A phenylalanine lies among the surface loops of our target, a transferase from Actinomycetes, with an arginine on one side and a lysine on the other. What should a binder set against such a mix of oily and charged groups?

The target: MEENVIVGKPELGYAVGRTYGGFGARTRLGANTTLRAGAIVYAGCEIGANTAIGHHSLVRSHVRIGDDCILGHFLVIERECRIGHRVRLSPHSHITSATVIGDDVFLGAGIRTVNDKHLIWRDPNREPDLLPPRFEPGAKVGSGSTILSGVSIGEHALVGAGSVVTRDIPGGATAYGVPAHVRPQQDET

The starting design, a 67-residue minibinder: HPGLFDFDDEEAEEEMDRMMDELIAIVIENPERLKDPEFSRLYRQFIDAFYSGNFAAMQEALALMRQ

Modelled complex:
């Protein structure tokens, strides 16, 4: 580990300086995994082997990250995300809570995900309506794109840089724009 | 691989990311090229090279796909 790396940081909801018996909030790091200077990994994470986490990246609690990933600098990966194997996240992306990223996914720099479809004040009698996006295996998303809540980026789909994806992208499809549209293949002119 | 995080390796990673962005743009501009067997072969070679960290093979495949 490099300088100023923190591993196993508890969430604020656990009182700082107290010991909680019987709770396995430990973080596990696989063999040959590297945390660059200033990285912070919260409690309850599982990070595979041969994975790299870049400078000043934040991984919140209960995140799973597979093997052979290259996760860039200045990332924010919120709680309970699940990230597969051989994933490349380019620097400066925000991955919202409970987002699922399949194997072999590429996300370019400055990706934003959204997991809350409605901006509502908390009603003590209602649960939040979180709907995280999903990136199916092999999906590739160009730099500067925004992925809205509930969107699925299909297996091996390609999304152009600077897109705002408001609807599912089918597997194997190409899409780009604001809002993103799937590219038709029938008219070459 | 501990060597992947050397300073020079980070410059290579930045360029690999730029090349992936370019590949995406090439395909989006004309998706029908994926139906061409030679282009499809080069596309798959690029993707395999990207995930194996083979910078030179990425460059070679991309150069041919730009044509």
């Amino acid at each position: 580990m490099e300088e100023n790396v923190i591993v196993g940081k508890p969430e604020l909801g656990y009182a700082v300086g107290r010991t909680y018996g019987g709770f396995g909030a430990r973080t596990r790091l696989g063999a040959n995994t590297t945390l660059r200077a200033g990285a912070i990994v919260y409690a309850g994470c599982e990070i595979g082997a041969n994975t790299a986490i870049g400078h000043h990246s934040l991984v919140r609690s209960h995140v799973r990250i597979g093997d052979d990933c290259i996760l860039g600098h200045f990332l924010v990966i919120e709680r309970e995300c699940r990230i597969g194997h051989r994933v490349r996240l380019s620097p400066h992306s925000h991955i919202t809570s409970a987002t699922v990223i399949g194997d072999d996914v590429f996300l370019g720099a400055g990706i934003r995900t959204v997991n809350d479809k409605h901006l509502i004040w908390r009603d003590p009698n209602r649960e939040p309506d979180l709907l995280p996006p999903r990136f199916e295996p092999g999906a590739k998303v160009g730099s500067g794109s925004t992925i809205l809540s509930g969107v699925s980026i299909g297996e091996h789909a390609l999304v152009g840089a600077g897109s705002v994806v408001t609807r599912d992208i089918p597997g194997g499809a190409t899409a780009y724009g604001v809002p993103a549209h799937v590219r038709p293949q029938q008219d070459e002119t | 691989h501990p060597g992947l995080f050397d300073f020079d390796d980070e410059e290579a990673e930045e360029e690999m990311d730029r090349m992936m962005d370019e590949l995406i743009a090439i395909v989006i501009e004309n998706p029908e090229r994926l139906k061409d067997p030679e282009f499809s072969r080069l596309y798959r070679q690029f993707i395999d090279a990207f995930y194996s960290g083979n910078f030179a093979a990425m460059q070679e495949a991309l150069a041919l796909m730009r044509q």

That phenylalanine is the target's F106, and its neighbors are R88 and K140. Mutations are always in the binder, and the partners they touch belong to the target. Every structure and outcome here is a computed prediction, untested by experiment.

## D17I and K35L

In the binder's first helix, D17 forms a salt bridge with the target's R88 and a hydrogen bond with S90. K35, in the second helix, has no lasting partner. Would you rate D17I with K35L as positive, negative or null for predicted affinity?

Strongly negative, most likely. The binder can no longer be placed with confidence. Losing the salt bridge is a plausible cause, but two residues change at once. We keep the starting design.

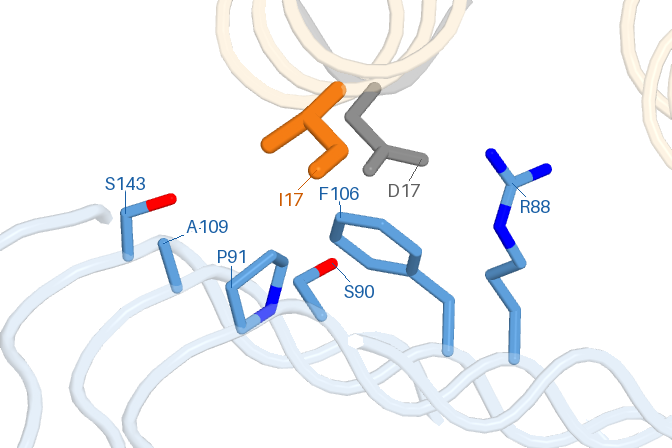
D17I near the target's R88, S90 and F106, with the old side chain gray, the new one orange and target residues blue. Only one of the repeated predictions is pictured each time, with dashes for its possible hydrogen bonds; only those that persist from model to model count as bonds in the text.

## Y51L

Y51, in the third helix, rests against R86 and D104 and hydrogen bonds to the D104 backbone. Would Y51L help or hurt the interaction?

Hurt, the prediction says. Leucine keeps only the contact with D104, and the binder's I28 loses V159. With neither a ring nor a polar group, leucine probably suits this charged patch poorly. Tyrosine stays.

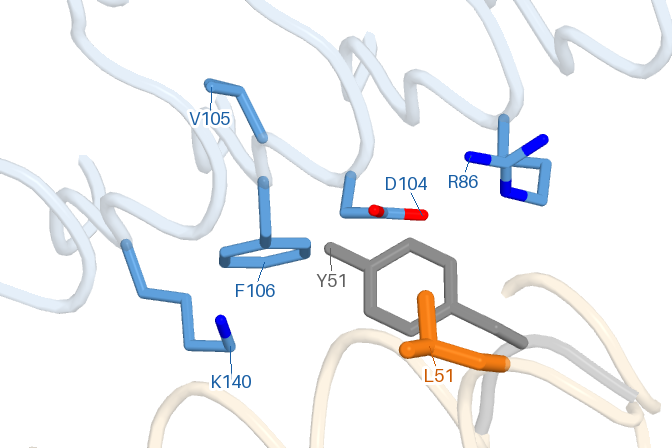
Y51L beside the target's R86, D104 and V105.

## E10D and I28V

In the first helix, E10 touches H73, while I28 lies against V159, T174 and Y176 and makes a backbone hydrogen bond with R183. Does shortening both, with E10D and I28V, make the binder stickier?

Yes, it is predicted to be stickier. D10 forms a salt bridge with R36. V28 trades V159 for G160 and keeps its other partners, and the binder's P31 reaches T174. The new charge pair or a closer fit could be responsible. Both mutations enter the best design so far.

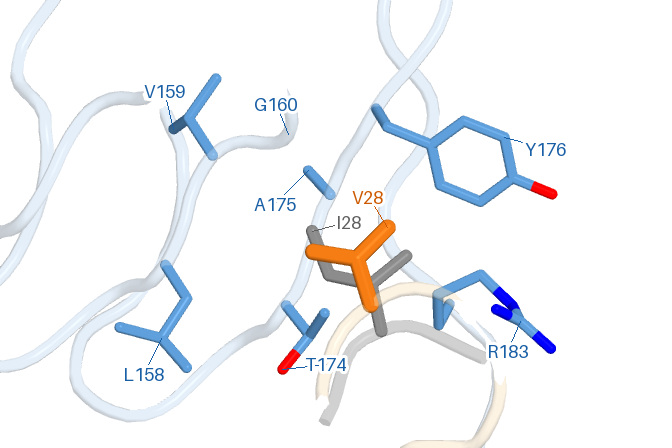
I28V among the target's V159, G160, T174, Y176 and R183.

## D21E and Y51H

D21, in the first helix, hydrogen bonds to S143, including its backbone. Y51 still meets R86 and D104. What happens to affinity with D21E and Y51H?

Predicted affinity rises. E21 keeps the bonds to S143 and also lies against F106 and G142, as its extra carbon might allow. H51 touches just D104, and the binder's E13 gains a salt bridge with R88. We cannot divide the credit, and both mutations carry forward.

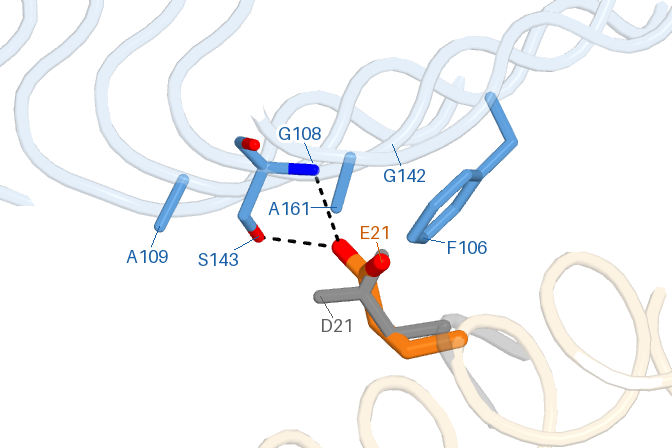
D21E beside the target's F106, G142 and S143.

## D17L and L34H

D17 now touches F106 as well as bonding to R88 and S90. L34, in the second helix, has no regular partner. Can we order D17L with L34H without worrying about losing binding?

No, predicted binding drops sharply. L17 sits against S90 and F106 but cannot form either polar bond, and H34 finds no partner. The binder's P31 and F50 also lose contacts. Suspicion falls on the missing charge, though L34H may contribute. Neither is kept.

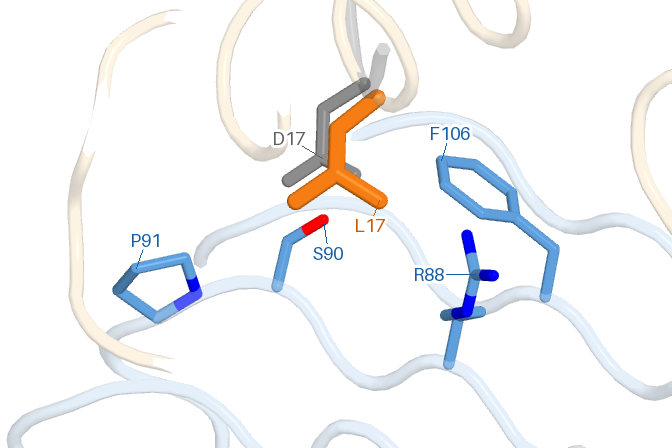
D17L with the target's R88, S90 and F106.

## E21D and L34D

E21 lies along F106, G142 and S143, hydrogen bonding to the serine, while L34 remains unengaged. Is E21D with L34D positive, negative or null?

Negative, by the prediction. D34 gains a salt bridge with R183, but D21 retains only hydrogen bonding to S143, without the backbone bond. The binder's V28 and P31 both lose T174. Glutamate's reach may matter more than the added charge pair, and we leave both positions as they were.

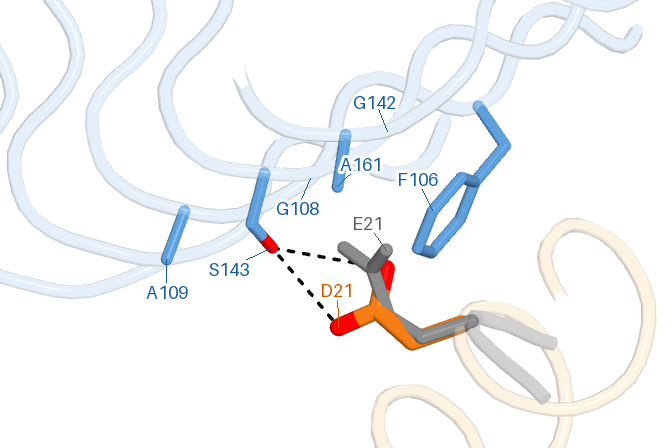
E21D near the target's F106, G142 and S143.

## E32K

E32, in the second helix, only grazes P184. Would reversing its charge with E32K help or hurt?

Neither, really: predicted binding is about the same. K32 runs along Q185, Q186 and D187, forming a salt bridge with the last, and the binder's P31 shifts from P184 to Q185. This end of the target chain may be too mobile and exposed to reward such contacts. E32 stays.

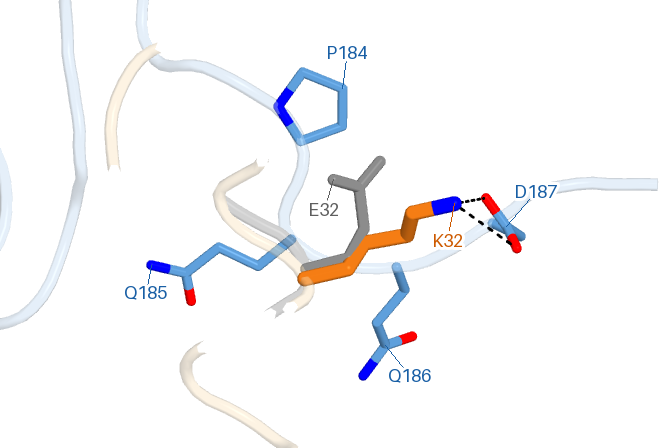
E32K beside the target's P184, Q185, Q186 and D187.

## I24N and K35S

I24, in the first helix, nestles against F106 and K140, while K35 just brushes Q186. Do I24N and K35S make the binder stickier?

No, it is predicted to be far less sticky, and its position on the target becomes uncertain. An aromatic ring and a lysine's carbon chain offer asparagine's amide little in exchange for water. That makes I24N the likelier cause, although K35S is not cleared. Both are dropped.

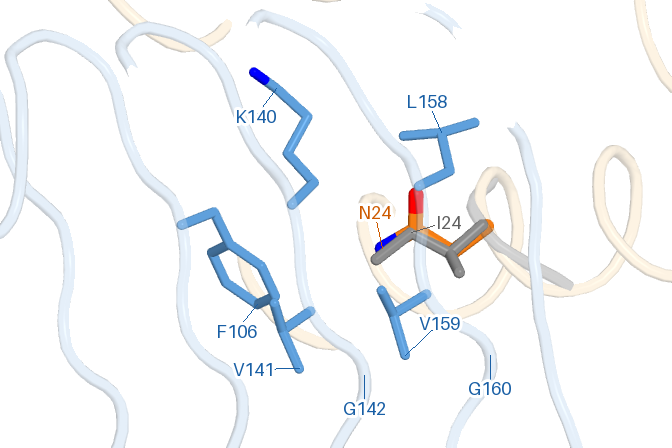
I24N, laid onto the earlier design's pose, near the target's F106, K140 and L158.

## I47D

I47, in the third helix, makes only glancing contact with K140. What happens to affinity when we introduce I47D?

It rises in the prediction. D47 forms a salt bridge with K140, and the binder's H51 gains hydrogen bonds to the backbones of R86 and D104, plus contact with V105. Pairing with the lysine's charged tip seems to seat this helix better. I47D joins the best design so far.

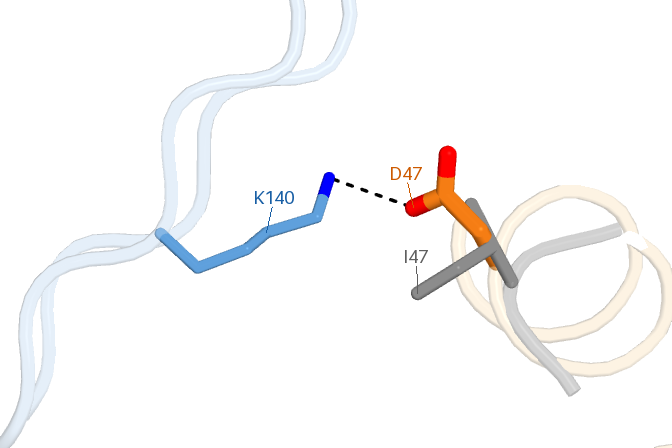
I47D beside the target's K140.

## D17E and D47R

D17 pairs with R88, bonds to S90 and touches F106, while D47 pairs with K140. Is it safe to order D17E with D47R?

No, binding is expected to fall steeply. E17 keeps S90 and F106 but misses the salt bridge, despite its charge. R47 merely skims H156, and the binder's H51 loses its backbone bonds. Glutamate may be too long, and arginine probably repels K140; either could explain the fall. Both aspartates stay.

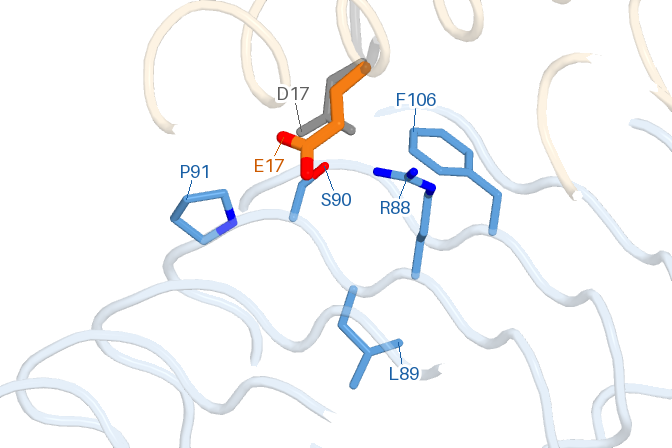
D17E with the target's R88, S90 and F106.

## E13K and D17V

E13, a helical turn from D17, touches I70 and shares R88 with it as a salt bridge partner. How would you rate E13K with D17V?

Strongly negative for predicted affinity. K13 keeps only I70, and V17 only F106, while the binder's D10 and H51 lose hydrogen bonds. R88 has lost both acids and faces a like charge, which probably explains much of the damage. We keep neither.

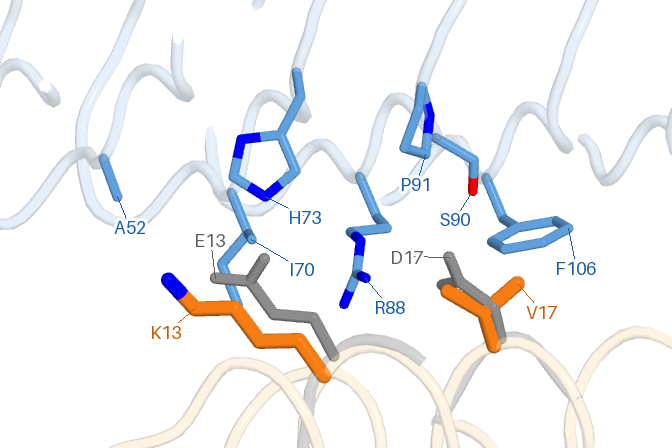
D17V and E13K near the target's I70, R88, S90 and F106.

## E13L and P31D

E13 meets I70 and R88, and P31, in the second helix, rests on T174 and R183. Would E13L with P31D help or hurt?

They are predicted to hurt. L13 keeps I70 but gives up the salt bridge. D31 holds its neighbors and adds a hydrogen bond to T174 and a salt bridge with R183, yet the binder's D17 and H51 lose contacts. Proline's rigidity or glutamate's charge may be missed; the contacts do not settle it. Both are set aside.

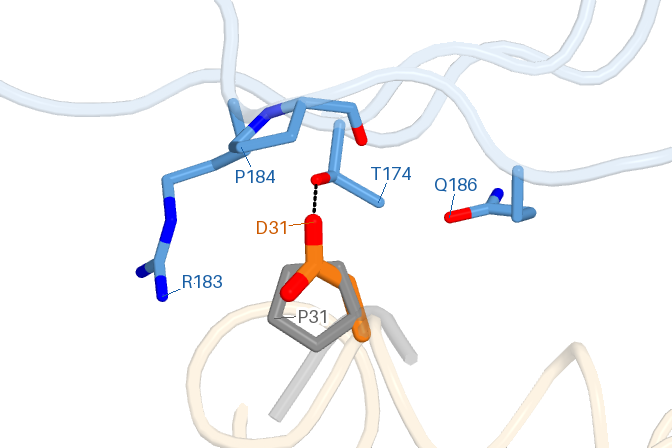
P31D beside the target's T174 and R183.

## D10E and Y43L

D10 pairs with R36 and hydrogen bonds to H73. Y43, in the third helix, leans on L158. Do D10E and Y43L make the binder stickier?

No, less sticky in the prediction. E10 keeps R36 and swaps H73 for H55, while L43 loses hold of the target, and the binder's P31 leaves T174. Since the salt bridge survives, the lost ring is a reasonable suspect, though untested alone. D10 and Y43 stay.

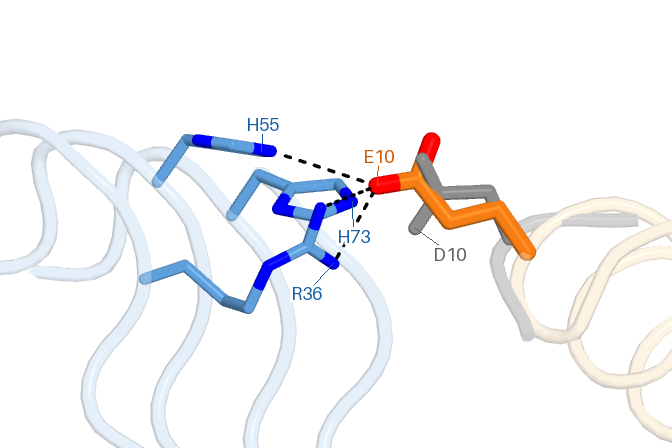
D10E among the target's R36, H55 and H73.

## H1F and F50M

H1, in the binder's opening loop, has no settled partner. F50, in the third helix, lies against R88 and F106. What happens to affinity with H1F and F50M?

Predicted affinity falls. F1 finds I70 and the binder's M16 finds R88, but M50 keeps neither partner, and D17 and H51 lose contacts. A flat ring probably fits against arginine and phenylalanine better than flexible methionine does. Neither mutation is retained.

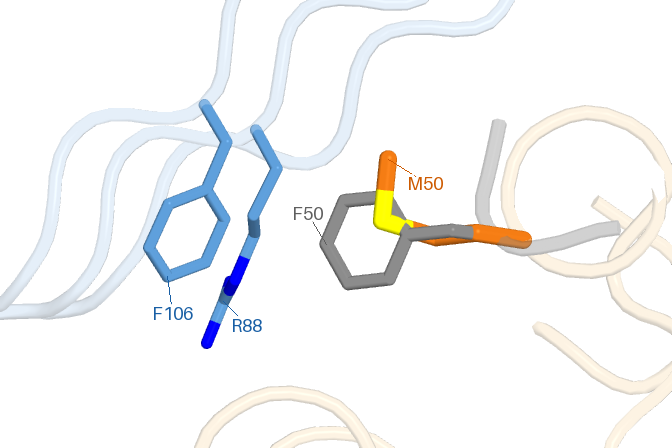
F50M beside the target's R88 and F106.

## D17I

D17 still engages R88, S90 and F106. Can we order D17I by itself without fear of losing binding?

No, predicted binding drops sharply. I17 touches S90 and F106 without the polar bonds. The binder's F50 gains a backbone hydrogen bond with R88, while H51 loses V105 and K140. Here the loss belongs to one mutation, and every replacement tried at this position lacks the salt bridge, suggesting that both aspartate's charge and its length matter. D17 stays.

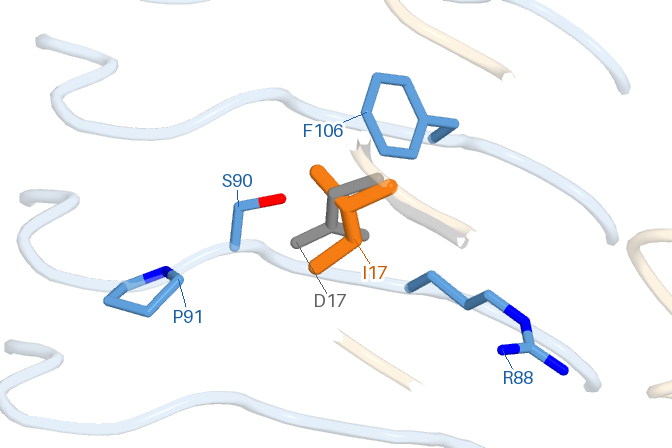
D17I with the target's R88, S90 and F106.

## E13L and H51W

E13 meets I70 and R88. H51 touches D104 and V105 and hydrogen bonds to K140 and the backbones of R86 and D104. Is E13L with H51W positive, negative or null?

Null, most likely, in the prediction. L13 keeps only I70. W51 gives up the hydrogen bonds but spreads over R86, V87, R88, D104 and V105, and the binder's Y43 bonds to K140. The broad ring may offset the lost polar contacts, or both changes may be harmless. The best design so far stands.

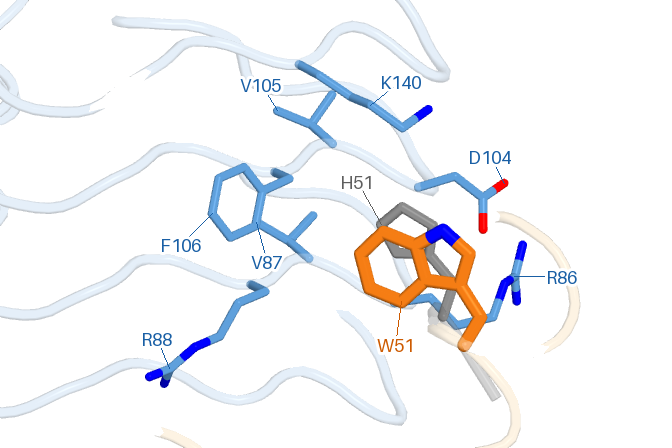
H51W against the target's R86, V87, R88, D104 and V105.

## What the target asks of a binder

The best design overall carries E10D, D21E, I28V, I47D and Y51H. Its predicted binding is far better than the starting design's, and its interface is modelled with confidence.

The final sequence: HPGLFDFDDDEAEEEMDRMMEELIAIVVENPERLKDPEFSRLYRQFDDAFHSGNFAAMQEALALMRQ

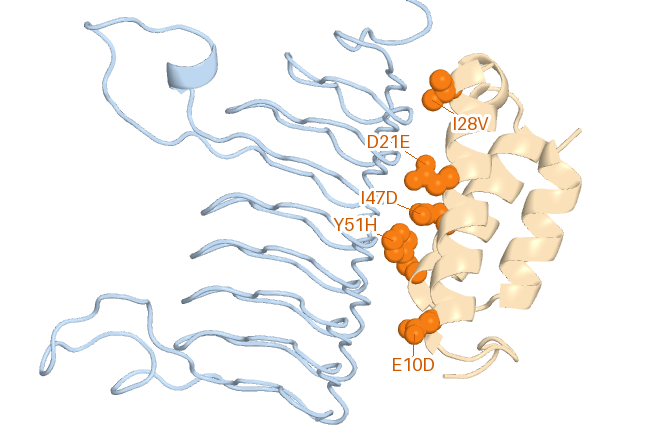
The whole final complex, with the target pale blue, the binder pale orange and side chains that differ from the start as orange spheres.

So what do the predictions favor? First, acids facing the target's basic residues. The clearest cases are D17 at R88 and D47 at K140, each tested by a single mutation. With less certain individual roles, D10 meets R36, E13 adds to the pairing with R88, and E21 reaches S143.

Second, they favor nonpolar cover for the target's F106, supplied by M20, I24 and F50. V27 and Y43 cover L158, while V28 and P31 sit against T174. At binder position 51, a ring able to donate a hydrogen bond appears preferable to leucine.

They argue against replacing D17 and, from paired mutations, against a polar residue at 24, positive charges at 13 or 47, and removing the rings at 43 or 50. Extra salt bridges from the second helix bring no predicted gain in these designs, so where a charge pair sits seems to matter more than simply having one.